# A nanobody against a DUF211 domain-containing protein

Target, a DUF211 domain-containing protein from Candidatus Lokiarchaeota: MIRRLVLDILKPFDPEINIVATELINRCKNSNDVSVNITVYEVDKLTTTCKVIIEGTHLDYDEIQEILISMNCVIHSLDQVVAGSKLVEDIDTPLD

Starting binder, a nanobody numbered sequentially along its chain: QVKLEESGGGLVQAGGSLRLSCAASERSSSINDMAWFRQAPGAEREFVAVIGWITGRTYYADSVKGRFTISRDNAKVTVYLQMNNLKREDTAVYFCAVERLIRRGRLPELVEYWGQGTQVTVSS

All structures and effects on binding here were computed predictions, not measurements.

## Arg57Asn + Glu99Asp + Leu101His

The binder's CDR2 Arg57 formed salt bridges with target Asp14 and Glu16. In CDR3, Glu99 hydrogen-bonded to target Thr47, and Leu101 lay against target Ile69, Asn72 and Val74. Given all three changes, the binder was predicted to bind far worse. No reliable complex emerged, and no single change could be blamed.

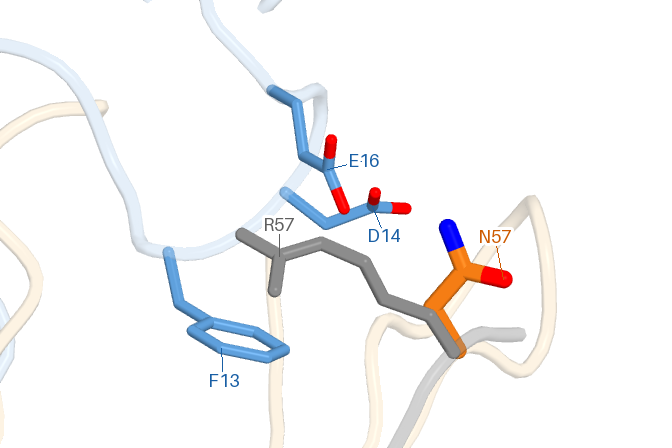
Arg57Asn overlaid on the earlier pose by target Phe13, Asp14 and Glu16, with the old side chain gray, the new orange and the target blue. Here and below, any dashes link polar atoms that lie close in one sampled model; the text goes by what most predictions agree on, which may be fewer bonds.

## Thr58Ile

The binder's Thr58, in CDR2, only grazed target Phe13. Introducing isoleucine was a large predicted setback. The candidate's placement was uncertain, which so marginal a contact did not explain.

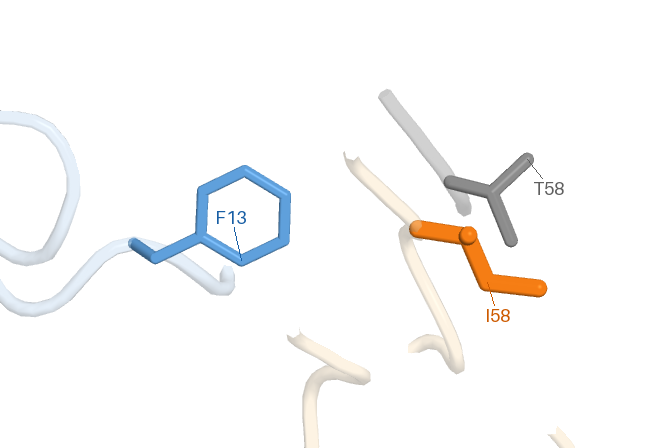
Thr58Ile beside target Phe13.

## Ile31Trp + Gly52Tyr + Arg57Ala + Tyr59Trp

The backbone of binder Ile31, in CDR1, hydrogen-bonded to target Asn72. In CDR2, Gly52 skimmed target Phe13 and Asp14, Arg57 held its salt bridges, and Tyr59 rested on that phenylalanine. In silico, these changes lowered affinity sharply. No dependable pose remained; added bulk and the lost positive charge were both plausible causes.

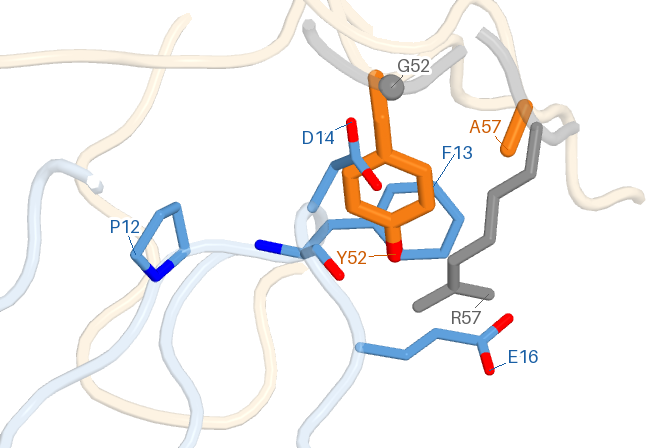
Arg57Ala and Gly52Tyr overlaid on the earlier pose by target Pro12, Phe13, Asp14 and Glu16.

## Val98Phe

The binder's Val98, in CDR3, brushed target Leu46. With phenylalanine, estimated affinity was close to that of the running best, still the starting design. The ring made equally little contact, apparently adding no useful buried surface.

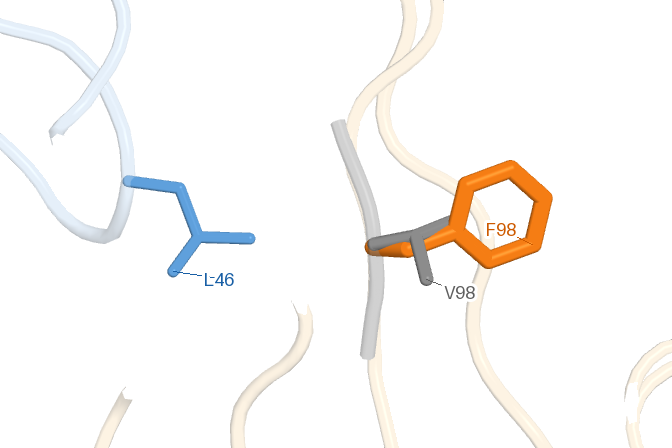
Val98Phe near target Leu46.

## Asp33Gln

The binder's Asp33, in CDR1, hydrogen-bonded to the backbone of target Phe13 and Asp14, close to the latter's negative charge. With glutamine, the modelled interaction was greatly weakened. The candidate could not be placed reliably; perhaps a longer polar side chain fitted poorly against this loop.

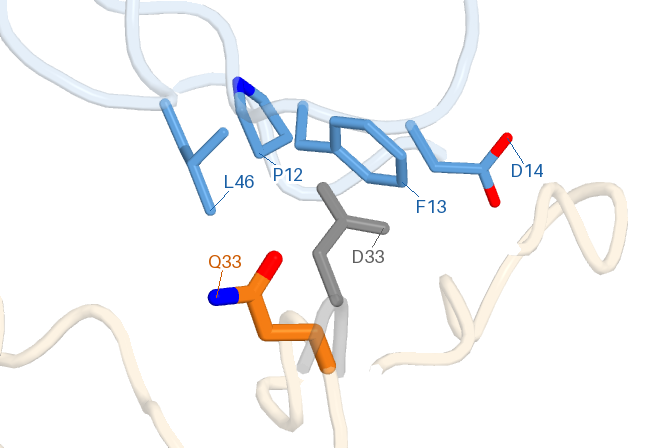
Asp33Gln by target Pro12, Phe13, Asp14 and Leu46.

## Leu101Ile

The binder's Leu101 touched target Ile69, Asn72 and Val74. The computed binding call for isoleucine was no change, and leucine stayed. Of those partners only Val74 remained, suggesting some tolerance in how this hydrophobic side chain sat.

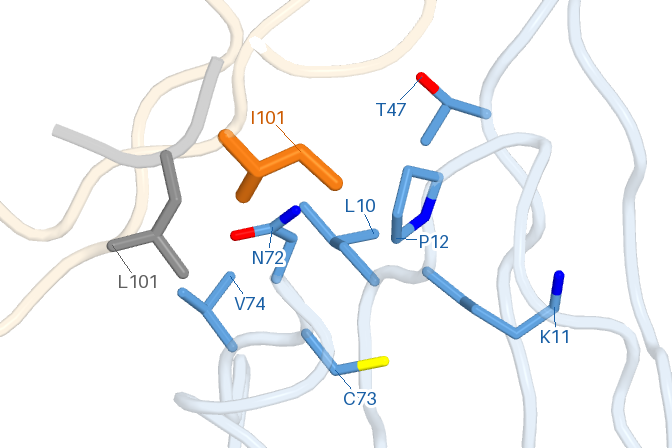
Leu101Ile among target residues including Asn72 and Val74.

## Glu99Leu + Leu101Phe + Leu107Arg

In the binder's CDR3, Glu99 met target Leu46 and Thr47, Leu101 lay by target Val74, and Leu107 had no lasting contact. Given these changes, the binder was expected to bind better, and it became the running best.

Binder Leu99 kept target Leu46 but gave up the hydrogen bond to Thr47. The Phe101 ring spread across target Leu10, Lys11, Pro12, Thr47 and Val74, while binder Arg107 formed a salt bridge with target Asp8 and a hydrogen bond to His76. Broader hydrophobic cover or the new charge pair may have helped.

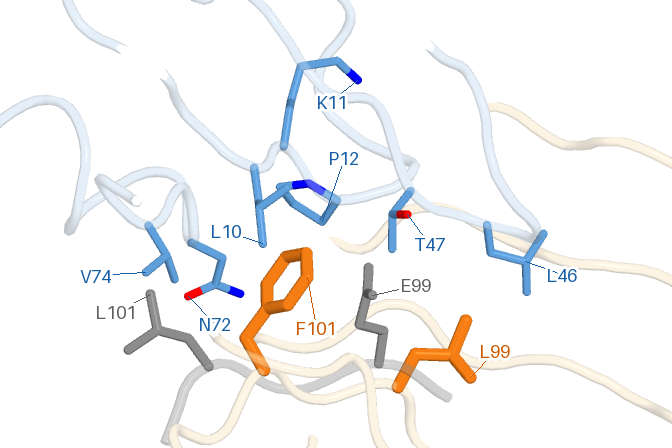
Leu101Phe and Glu99Leu among target residues including Leu10, Pro12, Leu46 and Val74.

## Asp33Leu

The binder's Asp33 still hydrogen-bonded to the target loop, near the like-charged Asp14. Introducing leucine was predicted to be neutral, and it was not kept. It reached target Leu46, but binder Ile54 and Thr55 lost backbone hydrogen bonds to target Asp14, possibly cancelling any benefit from removing the charge.

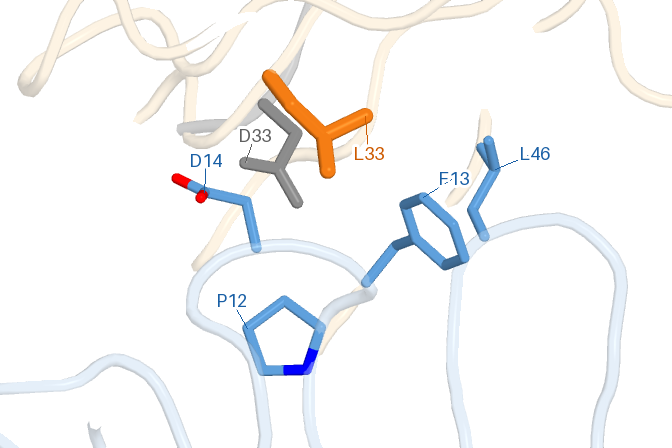
Asp33Leu by target Pro12, Phe13, Asp14 and Leu46.

## Arg57Lys + Leu99Ile + Pro108His

The binder's Arg57 paired with target Glu16, Leu99 touched target Leu46, and CDR3 Pro108 now lay on target Leu10 and Val74. In silico, the combination lowered affinity. Binder Lys57 and His108 preserved their predecessors' contacts, whereas Ile99 scarcely reached target Leu46. That looser fit was a possible cause, though not an isolated one.

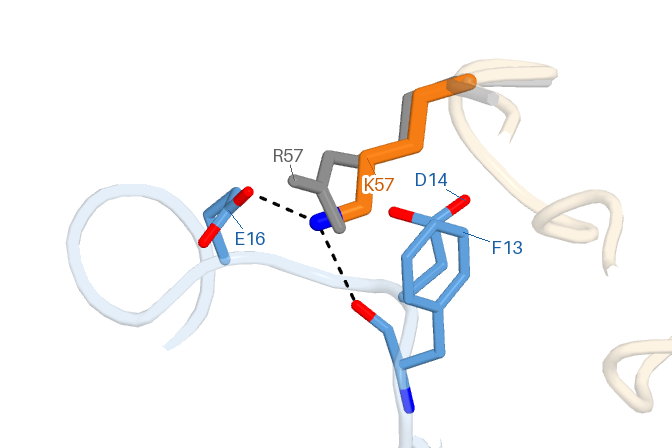
Arg57Lys by target Phe13, Asp14 and Glu16.

## Asp33Ser

The binder's Asp33 sat against target Phe13, its carboxylate near target Asp14. With serine, estimated affinity was higher, making this the running best. Serine still touched target Phe13 but lost the backbone hydrogen bonds, while binder Asn32 gained one to target Asp14. A small, neutral side chain probably relieved repulsion and let its neighbour settle onto the loop.

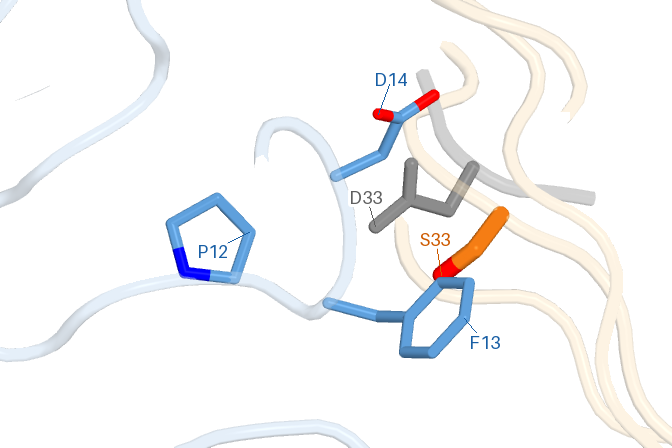
Asp33Ser by target Pro12, Phe13 and Asp14.

## Ser33Glu + Ile54Phe + Arg106Pro

The binder's Ser33 touched target Phe13, CDR2 Ile54 lay against and hydrogen-bonded to target Asp14, and CDR3 Arg106 had no persistent partner. The modelled interaction was severely weakened by these changes. No credible pose resulted. Restoring an acid near target Asp14 was one suspect, alongside the bulky ring and the loop-stiffening proline.

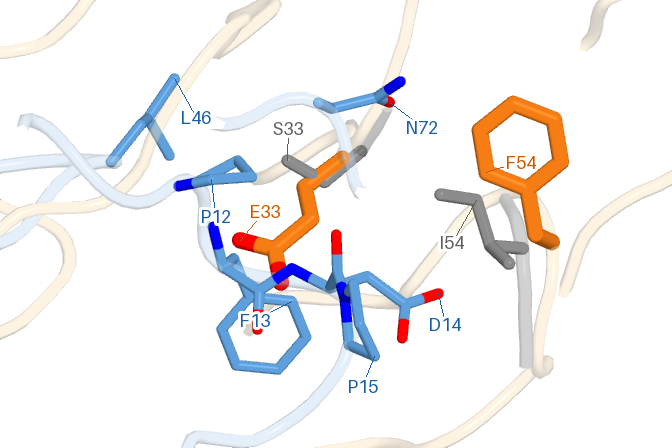
Ile54Phe and Ser33Glu overlaid on the earlier pose by target residues including Phe13, Asp14 and Pro15.

## Arg103Gln

The binder's Arg103, in CDR3, grazed target Ile69. The predicted call for glutamine was no change, and arginine stayed. The contact remained marginal, suggesting that the positive charge contributed little.

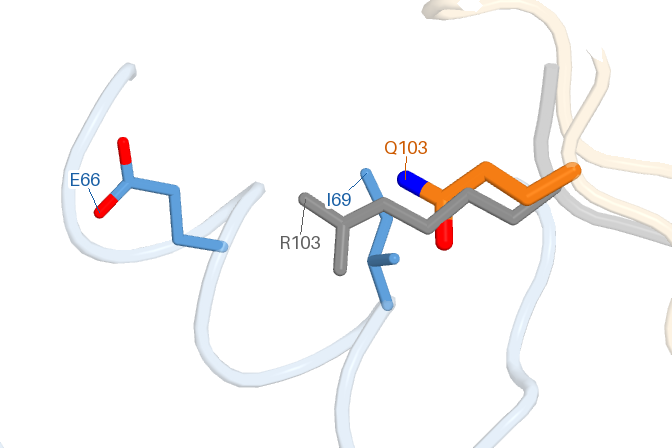
Arg103Gln near target Glu66 and Ile69.

## Asn32Trp + Thr55Tyr + Glu109Gly

The binder's CDR1 Asn32 hydrogen-bonded to target Asp14 and Asn72, CDR2 Thr55 also bonded to that aspartate, and CDR3 Glu109 brushed target Val74. Given these changes, the binder was expected to bind far worse. Its placement became unreliable, perhaps because large rings displaced two compact hydrogen-bonding side chains.

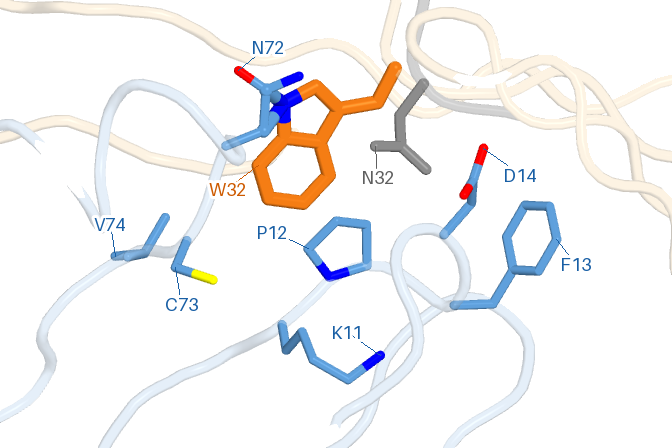
Asn32Trp among target residues including Pro12, Asp14 and Asn72.

## Arg103His

The binder's Arg103 lay at the fringe of target Ile69. Introducing histidine was a predicted setback. It gained a hydrogen bond to target Asn72, and binder Arg106 gained a salt bridge to target Glu66, so the contacts did not explain the loss.

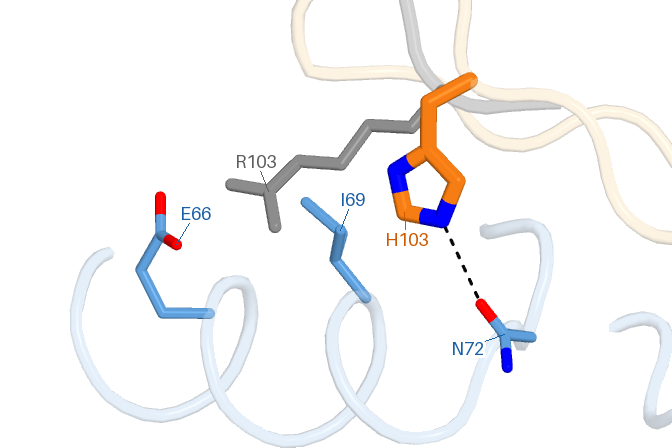
Arg103His near target Glu66, Ile69 and Asn72.

## Ser28Thr + Thr58Ile + Arg100Leu + Glu112Val

The binder's CDR1 Ser28 and CDR3 Arg100 had no lasting contacts, Thr58 skimmed target Phe13, and CDR3 Glu112 lay against target Leu46. In silico, the combination raised affinity, and it became the running best.

Binder Val112 kept the contact with target Leu46, and binder Ala35 joined it; the other changed positions gained none. More hydrophobic surroundings may have suited that leucine, though no change could be credited alone. Thr58Ile, so costly by itself earlier, was tolerated in this background.

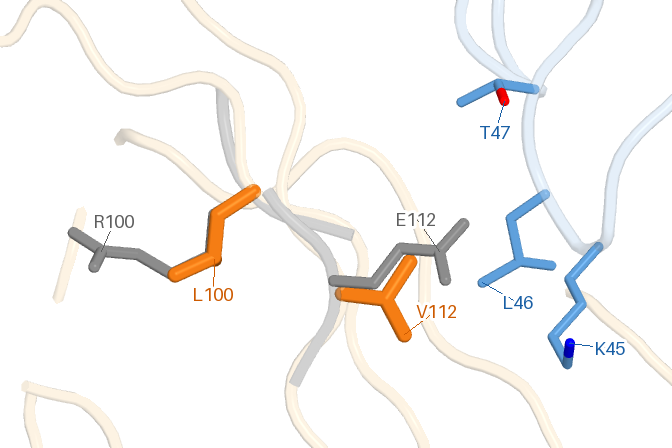
Glu112Val and Arg100Leu near target Lys45, Leu46 and Thr47.

## Asn32Gly

The binder's Asn32 rested on target Pro12 and hydrogen-bonded to target Asn72 and the Asp14 backbone. With glycine, estimated affinity was far below that of the running best. Both bonds vanished, and binder Ser33 lost contact with target Phe13. The asparagine had probably anchored CDR1 by bridging two target loops.

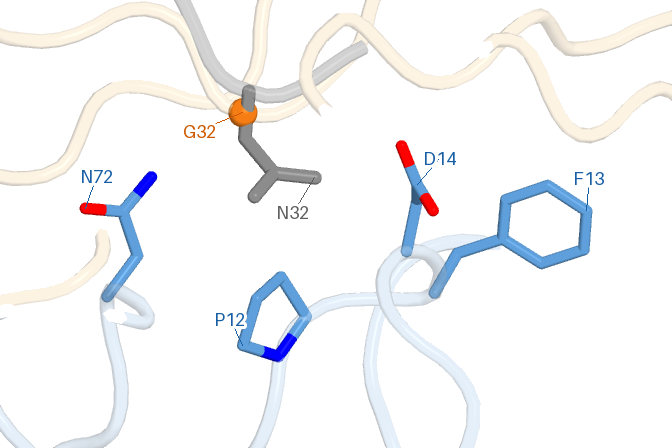
Asn32Gly by target Pro12, Phe13, Asp14 and Asn72.

## Trp53Arg + Arg57Tyr + Phe101Thr

The backbone of binder Trp53, in CDR2, bonded to target Asp14; Arg57 engaged target Glu16 and the Phe13 backbone; and Phe101 now lay on target Ile69 and Asn72. The modelled interaction was greatly weakened by these changes.

Binder Arg53 kept its backbone bond, but Tyr57 offered only a hydrogen bond to target Glu16 in place of the salt bridge, and Thr101 no longer reached target Ile69. Binder Asn32 also lost its bond to target Asn72. These losses probably added up.

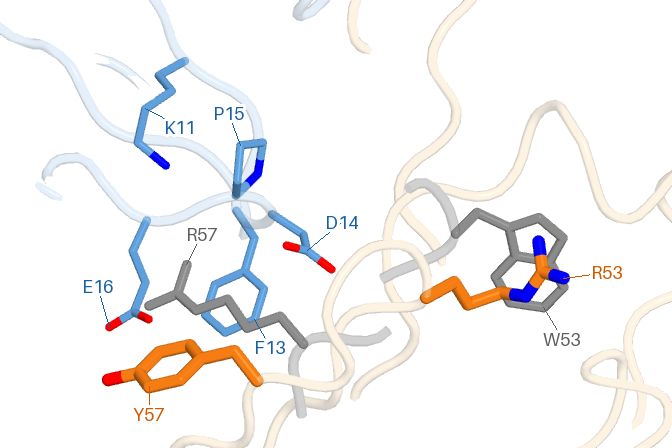
Arg57Tyr and Trp53Arg by target residues including Phe13, Asp14 and Glu16.

## The resulting design

The overall best, predicted to bind far better than the start, carried Ser28Thr + Asp33Ser + Thr58Ile + Glu99Leu + Arg100Leu + Leu101Phe + Leu107Arg + Glu112Val.

Its sequence: QVKLEESGGGLVQAGGSLRLSCAASERTSSINSMAWFRQAPGAEREFVAVIGWITGRIYYADSVKGRFTISRDNAKVTVYLQMNNLKREDTAVYFCAVLLFIRRGRRPELVVYWGQGTQVTVSS

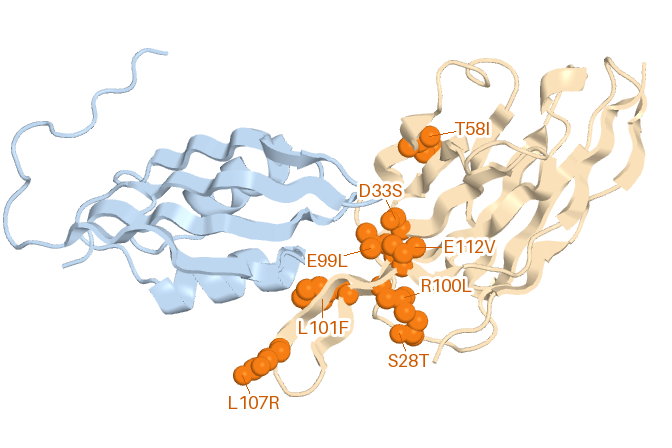
The final complex, with the target pale blue, the binder pale orange and the changed side chains as orange spheres.

## What the target wants from a binder

The predictions favored a close polar grip on the target's Phe13–Glu16 loop. Binder Asn32 bridged target Asp14 and Asn72, while the backbone of binder residues 53–56 and the Thr55 hydroxyl held that aspartate. Binder position 33 did best with small, neutral serine. Binder Arg57 paired with target Glu16; every candidate replacing it fared worse, though always with other changes present.

Elsewhere, the predictions favored hydrophobic cover: binder Val50 and Tyr59 on target Phe13, Phe37, Leu99 and Val112 on target Leu46, Phe101 on target Ile69, and Leu110 on target Leu10, Pro12 and Val74. The salt bridge from binder Arg107 did not persist in the final model.

The predictions argued against removing the binder's Asn32 side chain, placing acids or glutamine at 33, or using histidine at 103. Less conclusively, they also disfavored new aromatic bulk at binder positions 32, 52, 54 and 55, around target Asp14.